# Substitutions in a minibinder against an Arthrobacter tetratricopeptide repeat protein

Target, a tetratricopeptide repeat-containing protein from an unclassified Arthrobacter (possibly a single domain of it): MVQDALASGGSRAAQFKRGMVDGVHYLELVEPIKQLKREGQFDEALVLCYKAEAAEGDAGGREPAPWYTEQAAIVHRKLSQKDEEIAVLKGWLAKCPKAHRSGSRIAERLAKLEASK

Starting minibinder, 92 residues: NEALIQISISDKAPYHTYIVIVDKETGEIFKKMKKLKERDDLFDLIKSLNLSKFSSAKIIMDVVKSDGSDEYTEDDLKFMEKVKKLIKKLLN

Co-folded model of the target and the binder:
């Protein structure tokens, strides 16, 4: 009981910290990413998108959030980096549980992109 | 407890919606993905969440534009404000 309680407390605190990117929770990176995109700082926005995806993966959960992948795909498209856009979408699908892949907005975006090749 | 709440929704049908709620004290994560028939169905989806266990929340909202634009229409801004107000009403 005491040992379980201590482990649970430590596990909960560690879980929240796993979502941090340089002291900022990955969910709090949404506005910075938007702002970098508005300022045209696309390489910096991409770095934060990839870091946020990694932190979310470390923090757990069954399905990766699609938002950061979508932003990265949008930025790759603005930079005319079609192979990179495809790669980031495929990367998300590989991490997504199989049952949820085909119904996702990431799968929809990839299908449209590949149909236009 | 204080929450971080992310809500993203597609700007066109089908309205792909993604909700993440993180309890900042425990690190506990709740995730919900749903395709909505109408954009306004988001309000009922939000009412179905158990938000009363949180006393405060940072609300991170986006309407994801199909064309990749970072610009919101006036209707988008009004919609996002309504979502934030609803969430704040549902906190305890």
């Amino acid at each position: 009981m005491v040992q379980d309680a201590l482990a649970s407390g430590g596990s909960r605190a560690a879980q929240f910290k796993r979502g941090m990117v340089d002291g900022v929770h990955y969910l709090e990176l949404v506005e910075p990413i938007k702002q970098l995109k508005r300022e045209g700082q696309f390489d910096e926005a991409l770095v934060l998108c990839y870091k946020a995806e990694a932190a979310e993966g470390d923090a757990g959960g069954r399905e990766p959030a699609p938002w950061y992948t979508e932003q990265a795909a949008i930025v790759h498209r603005k930079l005319s980096q079609k192979d990179e856009e495809i790669a980031v979408l495929k990367g998300w699908l590989a991490k997504c549980p199989k049952a949820h892949r085909s119904g996702s907005r990431i799968a929809e975006r990839l299908a449209k992109l590949e149909a236009s090749k | 407890n204080e929450a971080l709440i992310q809500i993203s929704i597609s700007d066109k049908a089908p309205y792909h919606t993604y909700i993440v709620i993180v309890d900042k004290e425990t690190g506990e994560i709740f995730k919900k993905m749903k395709k909505l028939k109408e954009r306004d169905d988001l309000f009922d989806l939000i009412k179905s969440l158990n938000l009363s266990k949180f006393s405060s929340a940072k609300i991170i909202m986006d309407v994801v534009k199909s064309d990749g634009s970072d610009e919101y229409t006036e209707d988008d801004l009004k919609f996002m404000e309504k979502v934030k107000k609803l969430i704040k009403k549902l906190l305890n």

The binder's four strands lay against a mostly helical site. Binder Leu4, Val20, Val22 and Ile60 covered a largely hydrophobic patch around target Phe16, His25, Leu27 and Val30, while polar groups engaged target Glu28, Lys34, Lys37, Glu56 and Arg105. All structures were modeled, and every verdict on binding is a prediction drawn from those models rather than a measurement. Each design was built on the running best and compared with it, and only improvements were carried forward.

## p.Ile60Val/p.Val64His

The p.Ile60Val/p.Val64His design was predicted to bind more weakly than the starting sequence. In the binder's fourth strand, Ile60 had spanned target Leu27 and Val30, whereas valine, one carbon smaller, reached only Val30. Binder His64 rested against target Glu70 and Arg105, which valine had only grazed. Poorer coverage of Leu27 may have been the cost, but neither substitution was tested alone.

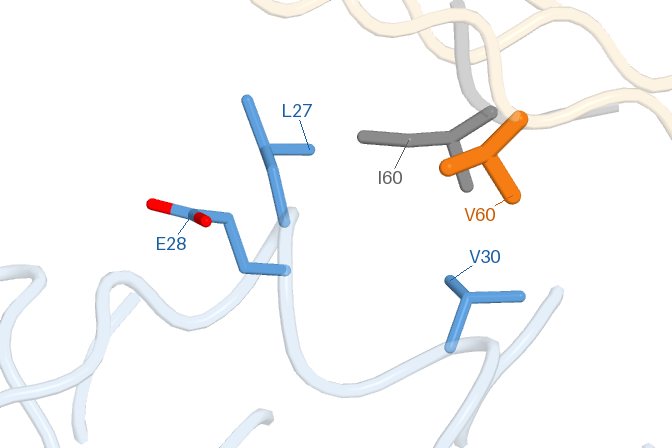
Binder p.Ile60Val, with the old side chain in gray, the new one in orange, and target Leu27, Glu28 and Val30 in blue. Throughout, dashed lines are the polar contacts of just the one model drawn; a bond that most other predictions lack is treated as absent in the text.

## p.Leu77Glu

Predicted binding was essentially unchanged by p.Leu77Glu. This position in the binder's second helix had no consistent contact with the target as leucine or as glutamate, so the added charge apparently found no partner.

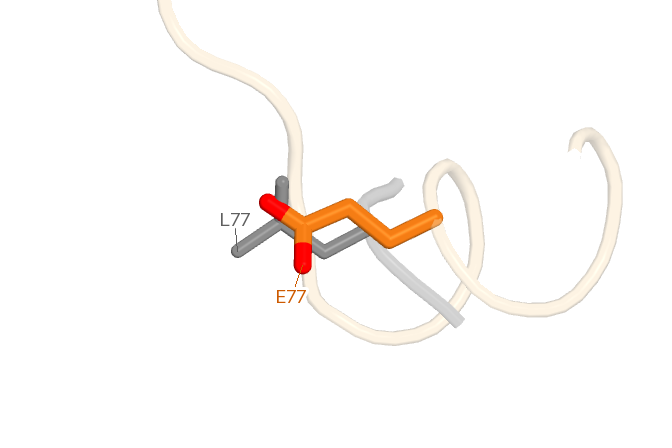
Binder p.Leu77Glu, with no target residue near enough to show.

## p.Ser8Asp

With p.Ser8Asp, the design was predicted to bind about as well as the running best. Ser8, in the binder's first strand, had hydrogen-bonded to target Arg105; aspartate formed a salt bridge there and also met target Trp67. Hydrogen bonds to target Gln15 and the Glu63 backbone disappeared elsewhere, perhaps offsetting the new charge pair.

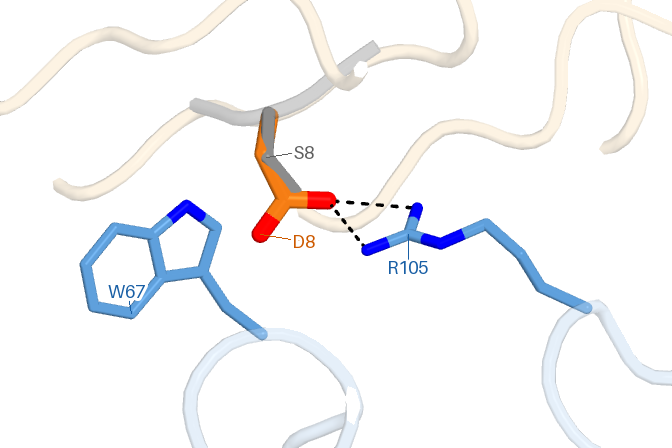
Binder p.Ser8Asp beside target Trp67 and Arg105.

## p.Leu4Thr

The p.Leu4Thr substitution was predicted to impair binding. Leu4, in the binder's first strand, had nestled among target Phe16, His25, Leu27 and Glu28. Threonine retained only Leu27, and binder Val22 and Lys24 also lost Phe16. A shorter, polar side chain was probably a poor cover for this hydrophobic patch.

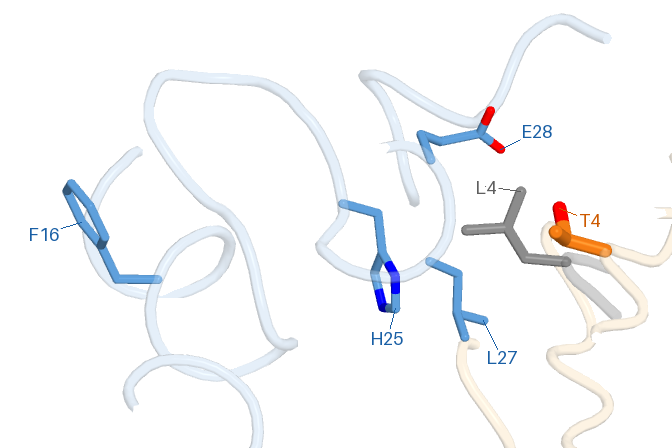
Binder p.Leu4Thr among target Phe16, His25, Leu27 and Glu28.

## p.Ser66Glu

The p.Ser66Glu design was predicted to bind more tightly and became the running best. Serine in this binder loop had made no lasting target contact. Glutamate formed a salt bridge with target Lys112 and a backbone hydrogen bond to target Arg109, suggesting that its charge and reach suited this basic surface. Nearby, the backbone of binder Gly68 bonded to target Lys37 and binder Asp70 paired with target Arg38, although some contact with target Lys34 was lost.

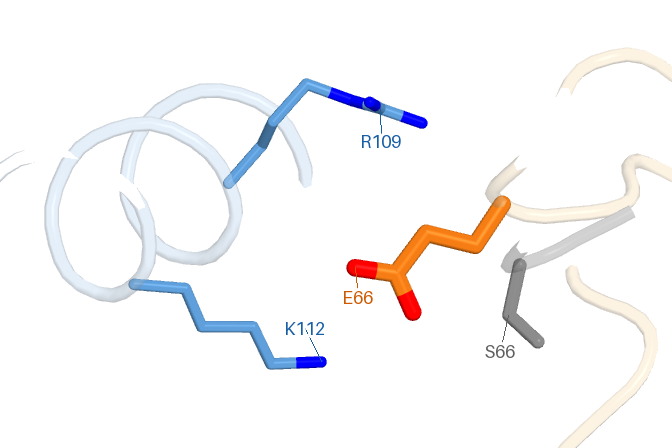
Binder p.Ser66Glu with target Arg109 and Lys112.

## p.Tyr72Phe

Adding p.Tyr72Phe made no appreciable difference to predicted binding. Tyr72, in a binder loop, had hydrogen-bonded to target Lys34, and phenylalanine, lacking the hydroxyl, merely brushed it. That bond seemed to contribute little, as often happens when water can replace a partner.

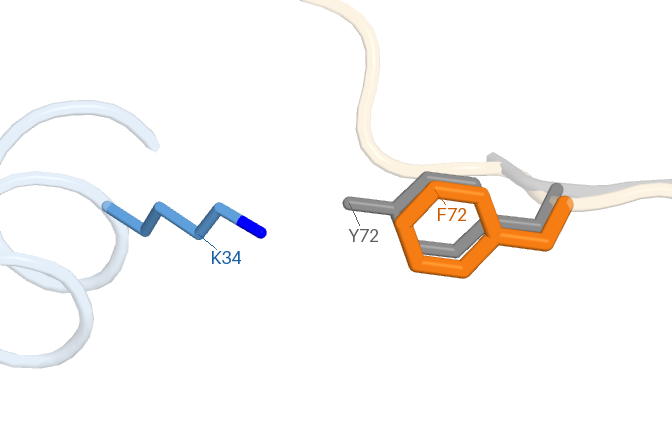
Binder p.Tyr72Phe next to target Lys34.

## p.Glu66Asp/p.Asp67Pro

The p.Glu66Asp/p.Asp67Pro design was predicted to bind far more weakly. Binder Asp66 kept the negative charge but lost glutamate's bonds to target Arg109 and Lys112. Neighboring position 67 hardly met the target before or after. Aspartate may have been too short, or proline's rigid backbone may have distorted the loop; the pair could not separate these explanations.

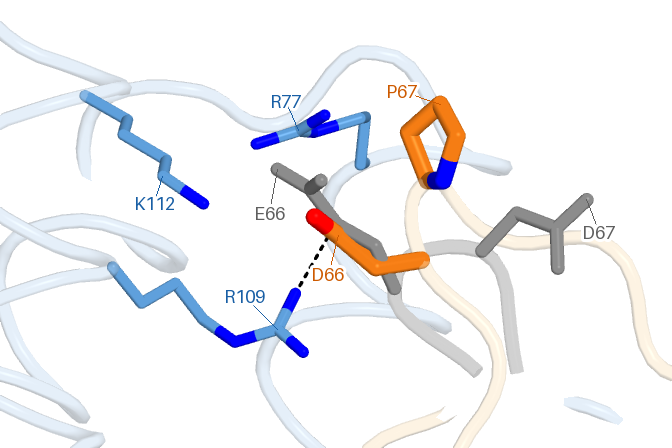
Binder p.Glu66Asp/p.Asp67Pro near target Arg77, Arg109 and Lys112.

## p.Thr26Tyr/p.Lys58Tyr

Together, p.Thr26Tyr/p.Lys58Tyr left predicted binding about the same. The binder's loop residue Thr26 had leaned on target Arg12, which tyrosine only skimmed. In the fourth strand, binder Tyr58 stayed against target Glu28 but could not preserve lysine's salt bridge. Either these interactions were dispensable, or new contacts elsewhere with target Gln15, Pro64 and Ser104 compensated.

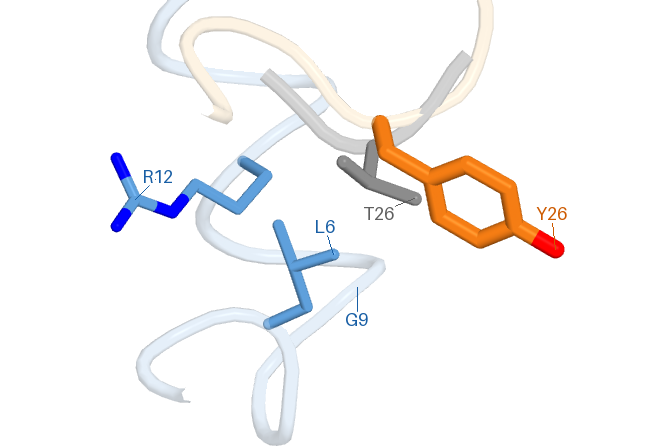
Binder p.Thr26Tyr with target Leu6, Gly9 and Arg12.

## p.Leu4Gly/p.Tyr18Gln

Weaker binding was predicted for p.Leu4Gly/p.Tyr18Gln. Without a side chain, binder Gly4 gave up leucine's packing, and binder Val22 and Lys24 again lost target Phe16. In the second strand, binder Gln18 still lay against target Ala65 and Pro66, but bonded to the target backbone at Trp67 instead of Glu63 and Pro64. The resemblance to p.Leu4Thr pointed to the uncovered patch, though glutamine may have contributed.

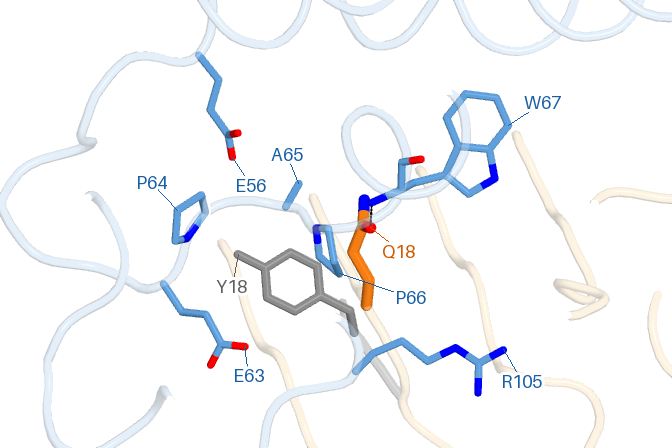
Binder p.Tyr18Gln with target Glu56, Arg105 and the stretch from Glu63 to Trp67.

## p.Met33Leu/p.Ile60Val

The p.Met33Leu/p.Ile60Val pair was predicted to impair binding severely. In the running best, Met33 of the binder's third strand had contacted target Trp92; leucine met target Glu63 instead. Binder Val60 once more kept target Val30 and lost Leu27. This recurrence cast suspicion on valine, but the contacts did not readily explain so large a drop.

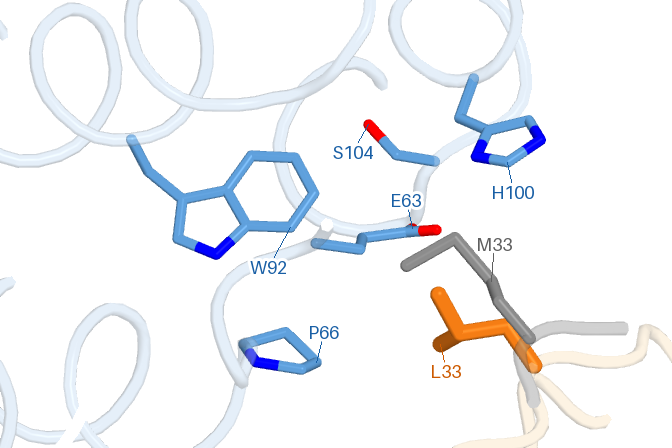
Binder p.Met33Leu amid target Glu63, Pro66, Trp92, His100 and Ser104.

## p.Ile29Leu/p.Met61Leu

Predicted binding held roughly level with p.Ile29Leu/p.Met61Leu. In the third strand, binder Leu29 kept isoleucine's contact with target Ala59 and added Gly60. In the fourth, binder Met61 had scarcely reached target Lys34, and leucine had no regular partner. Both swaps preserved hydrophobic character, which may explain why they were tolerated.

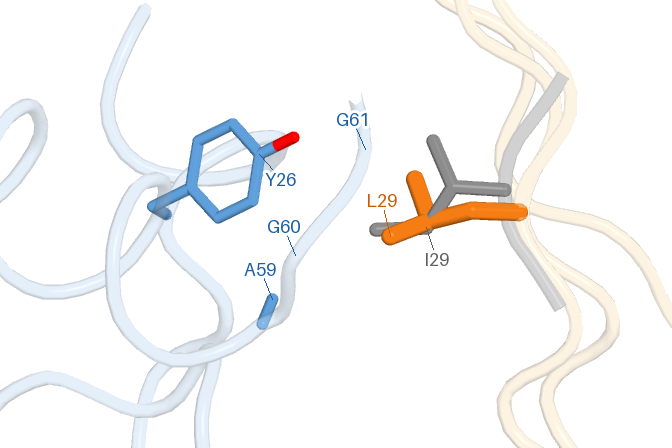
Binder p.Ile29Leu beside target Tyr26, Ala59, Gly60 and Gly61.

## p.Leu4Tyr/p.Asp67Leu

The p.Leu4Tyr/p.Asp67Leu design was predicted to bind much more weakly. It could not be placed reliably on the target, so its contacts were unknown. Previously, binder Leu4 had filled the patch around target Phe16, while binder Asp67 sat at the fringe of target Ile74 and Lys78. Tyrosine's hydroxyl might have fitted poorly, or leucine might have unsettled the acidic loop, but both ideas remained conjecture.

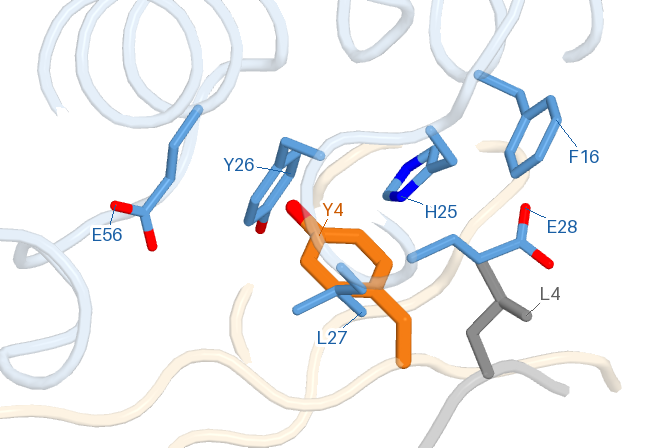
Binder p.Leu4Tyr laid onto the earlier design's pose, with target Phe16, His25, Tyr26, Leu27, Glu28 and Glu56.

## p.Ser8Ile/p.Met33Arg

The p.Ser8Ile/p.Met33Arg pair was predicted to improve binding, and both substitutions joined p.Ser66Glu in the running best. Binder Ile8 exchanged serine's hydrogen bond to target Arg105 for packing against target Trp67. Binder Arg33 left target Trp92, formed a salt bridge with Glu63 and lay against His100. A hydrophobic group beside an aromatic ring and a positive charge beside an acid were both plausible gains, and neither could be credited alone.

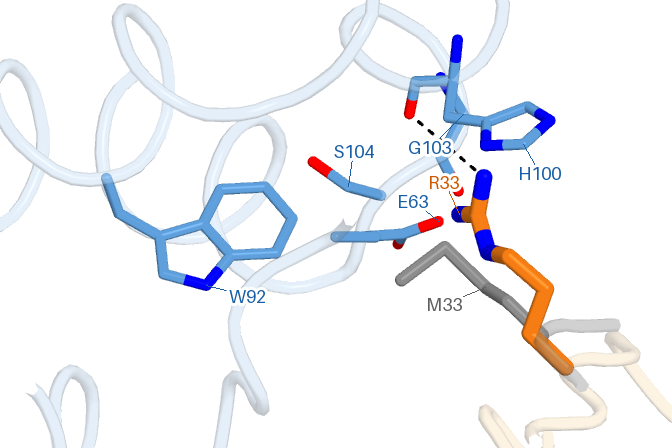
Binder p.Met33Arg with target Glu63, Trp92, His100, Gly103 and Ser104.

## p.Asp62Glu/p.Asp70Ser

With p.Asp62Glu/p.Asp70Ser, the design was predicted to bind more weakly. In the fourth strand, binder Glu62 preserved the salt bridge to target Lys34 and reached Val30, but lost aspartate's hydrogen bond and packing with target Trp67. In the loop, binder Asp70 had lain against target Lys34 and paired with Arg38, whereas serine hardly reached either. Altered geometry at one position and lost charge at the other could each have mattered.

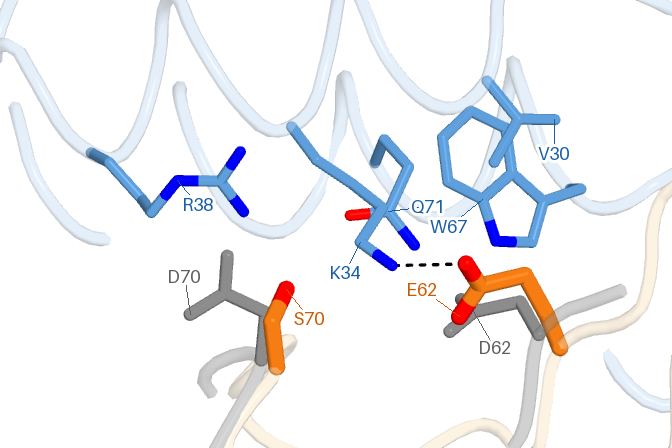
Binder p.Asp62Glu/p.Asp70Ser near target Val30, Lys34, Arg38, Trp67 and Gln71.

## p.Val20Thr/p.Gly68Asp

Tighter binding was predicted for p.Val20Thr/p.Gly68Asp, which became the running best. Binder Gly68 had offered only a backbone hydrogen bond to target Lys37; aspartate in this loop formed salt bridges with target Arg77 and Arg109 and rested on Ile74. In the second strand, binder Thr20 met target Leu27 just as valine had. The new charge pairing was the likelier cause, although it was not tested separately.

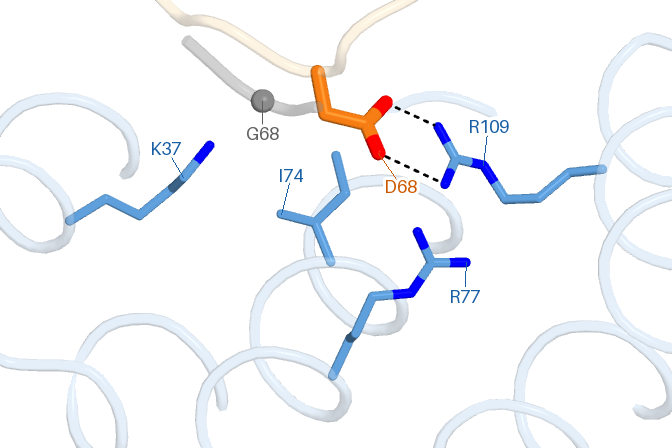
Binder p.Gly68Asp among target Lys37, Ile74, Arg77 and Arg109.

## p.Leu4Phe/p.Arg33His

The p.Leu4Phe/p.Arg33His design was predicted to bind about as tightly as the running best. Binder Phe4 retained leucine's contacts with target Phe16, His25 and Glu28, so an aromatic ring could fit there. Binder His33 lost arginine's interactions with target Glu63 and His100. Those may have been worth little, or phenylalanine may have made up for them.

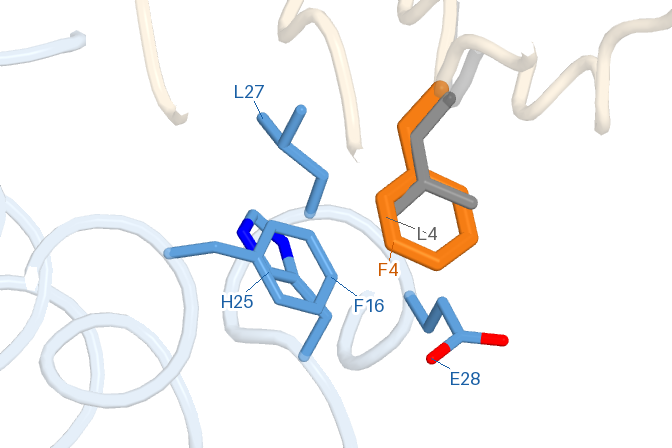
Binder p.Leu4Phe with target Phe16, His25, Leu27 and Glu28.

## p.Gly27His/p.Arg33Tyr

Combining p.Gly27His/p.Arg33Tyr was predicted to impair binding. In the third strand, binder His27 pressed against target Arg12, Ala13 and Phe16, where glycine had made only glancing contact, but binder Leu4 and Lys24 lost Phe16. Binder Tyr33 gave up arginine's bonds to target Glu63 and His100. Histidine may have displaced useful packing, and the loss of arginine may have added to the cost.

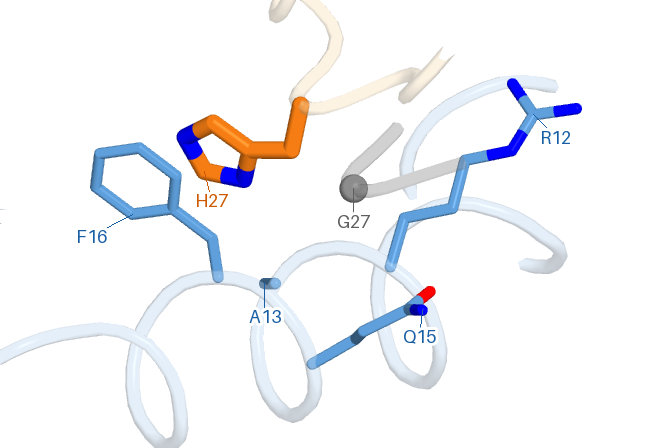
Binder p.Gly27His beside target Arg12, Ala13, Gln15 and Phe16.

## p.Asp62Glu/p.Asp68Tyr

The p.Asp62Glu/p.Asp68Tyr design was predicted to bind more weakly. Binder Tyr68 spread over target Ala73, Ile74, Arg77 and Arg109 but lacked aspartate's salt bridges to the arginines. Binder Glu62 still paired with target Lys34 and touched Trp67, yet again lost the hydrogen bond to that tryptophan. Broader packing apparently did not replace these polar interactions, though each substitution's share was unresolved.

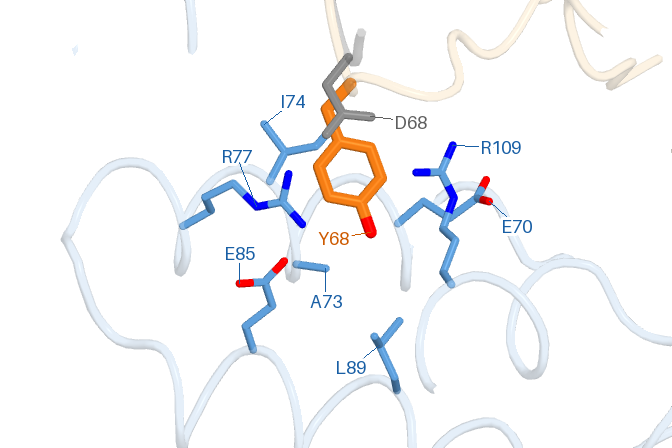
Binder p.Asp68Tyr with nearby target residues including Ala73, Ile74, Arg77 and Arg109.

## The overall best design and what the target favored

The overall best design carried p.Ser8Ile/p.Val20Thr/p.Met33Arg/p.Ser66Glu/p.Gly68Asp. It was predicted to bind far more tightly than the starting binder, through a confidently modeled interface.

Its sequence: NEALIQIIISDKAPYHTYITIVDKETGEIFKKRKKLKERDDLFDLIKSLNLSKFSSAKIIMDVVKEDDSDEYTEDDLKFMEKVKKLIKKLLN

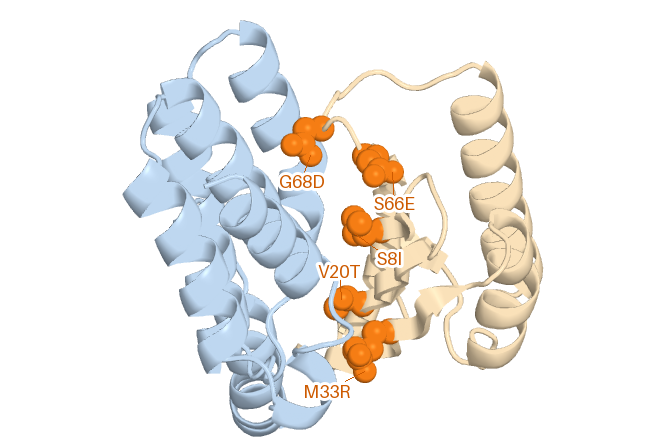
The whole final complex, with the target in pale blue, the binder in pale orange and side chains that differ from the start as orange spheres.

The predictions favored thorough coverage of the patch around target Phe16, His25, Leu27 and Val30. Leucine suited binder position 4, and phenylalanine appeared acceptable. Threonine there impaired predicted binding, as did pairs containing glycine or tyrosine. At binder position 60, isoleucine reached target Leu27, and both designs with valine fared worse.

They also favored acidic binder side chains facing the target's lysines and arginines. Glu66 had the clearest support because it was introduced alone. Paired substitutions supported binder Asp68 against target Arg77 and Arg109, binder Asp62 between target Lys34 and Trp67, and binder Asp70 near target Lys34 and Lys37. Binder Ile8 on target Trp67 and binder Arg33 beside target Glu63 were favored as a pair, although arginine was not shown to be essential.

The models argued against uncovering the hydrophobic patch or removing the negative charge at binder positions 68 and 70. They also cautioned against treating aspartate and glutamate as interchangeable, since the favored designs had the shorter acid at binder position 62 and the longer one, without a neighboring proline, at position 66.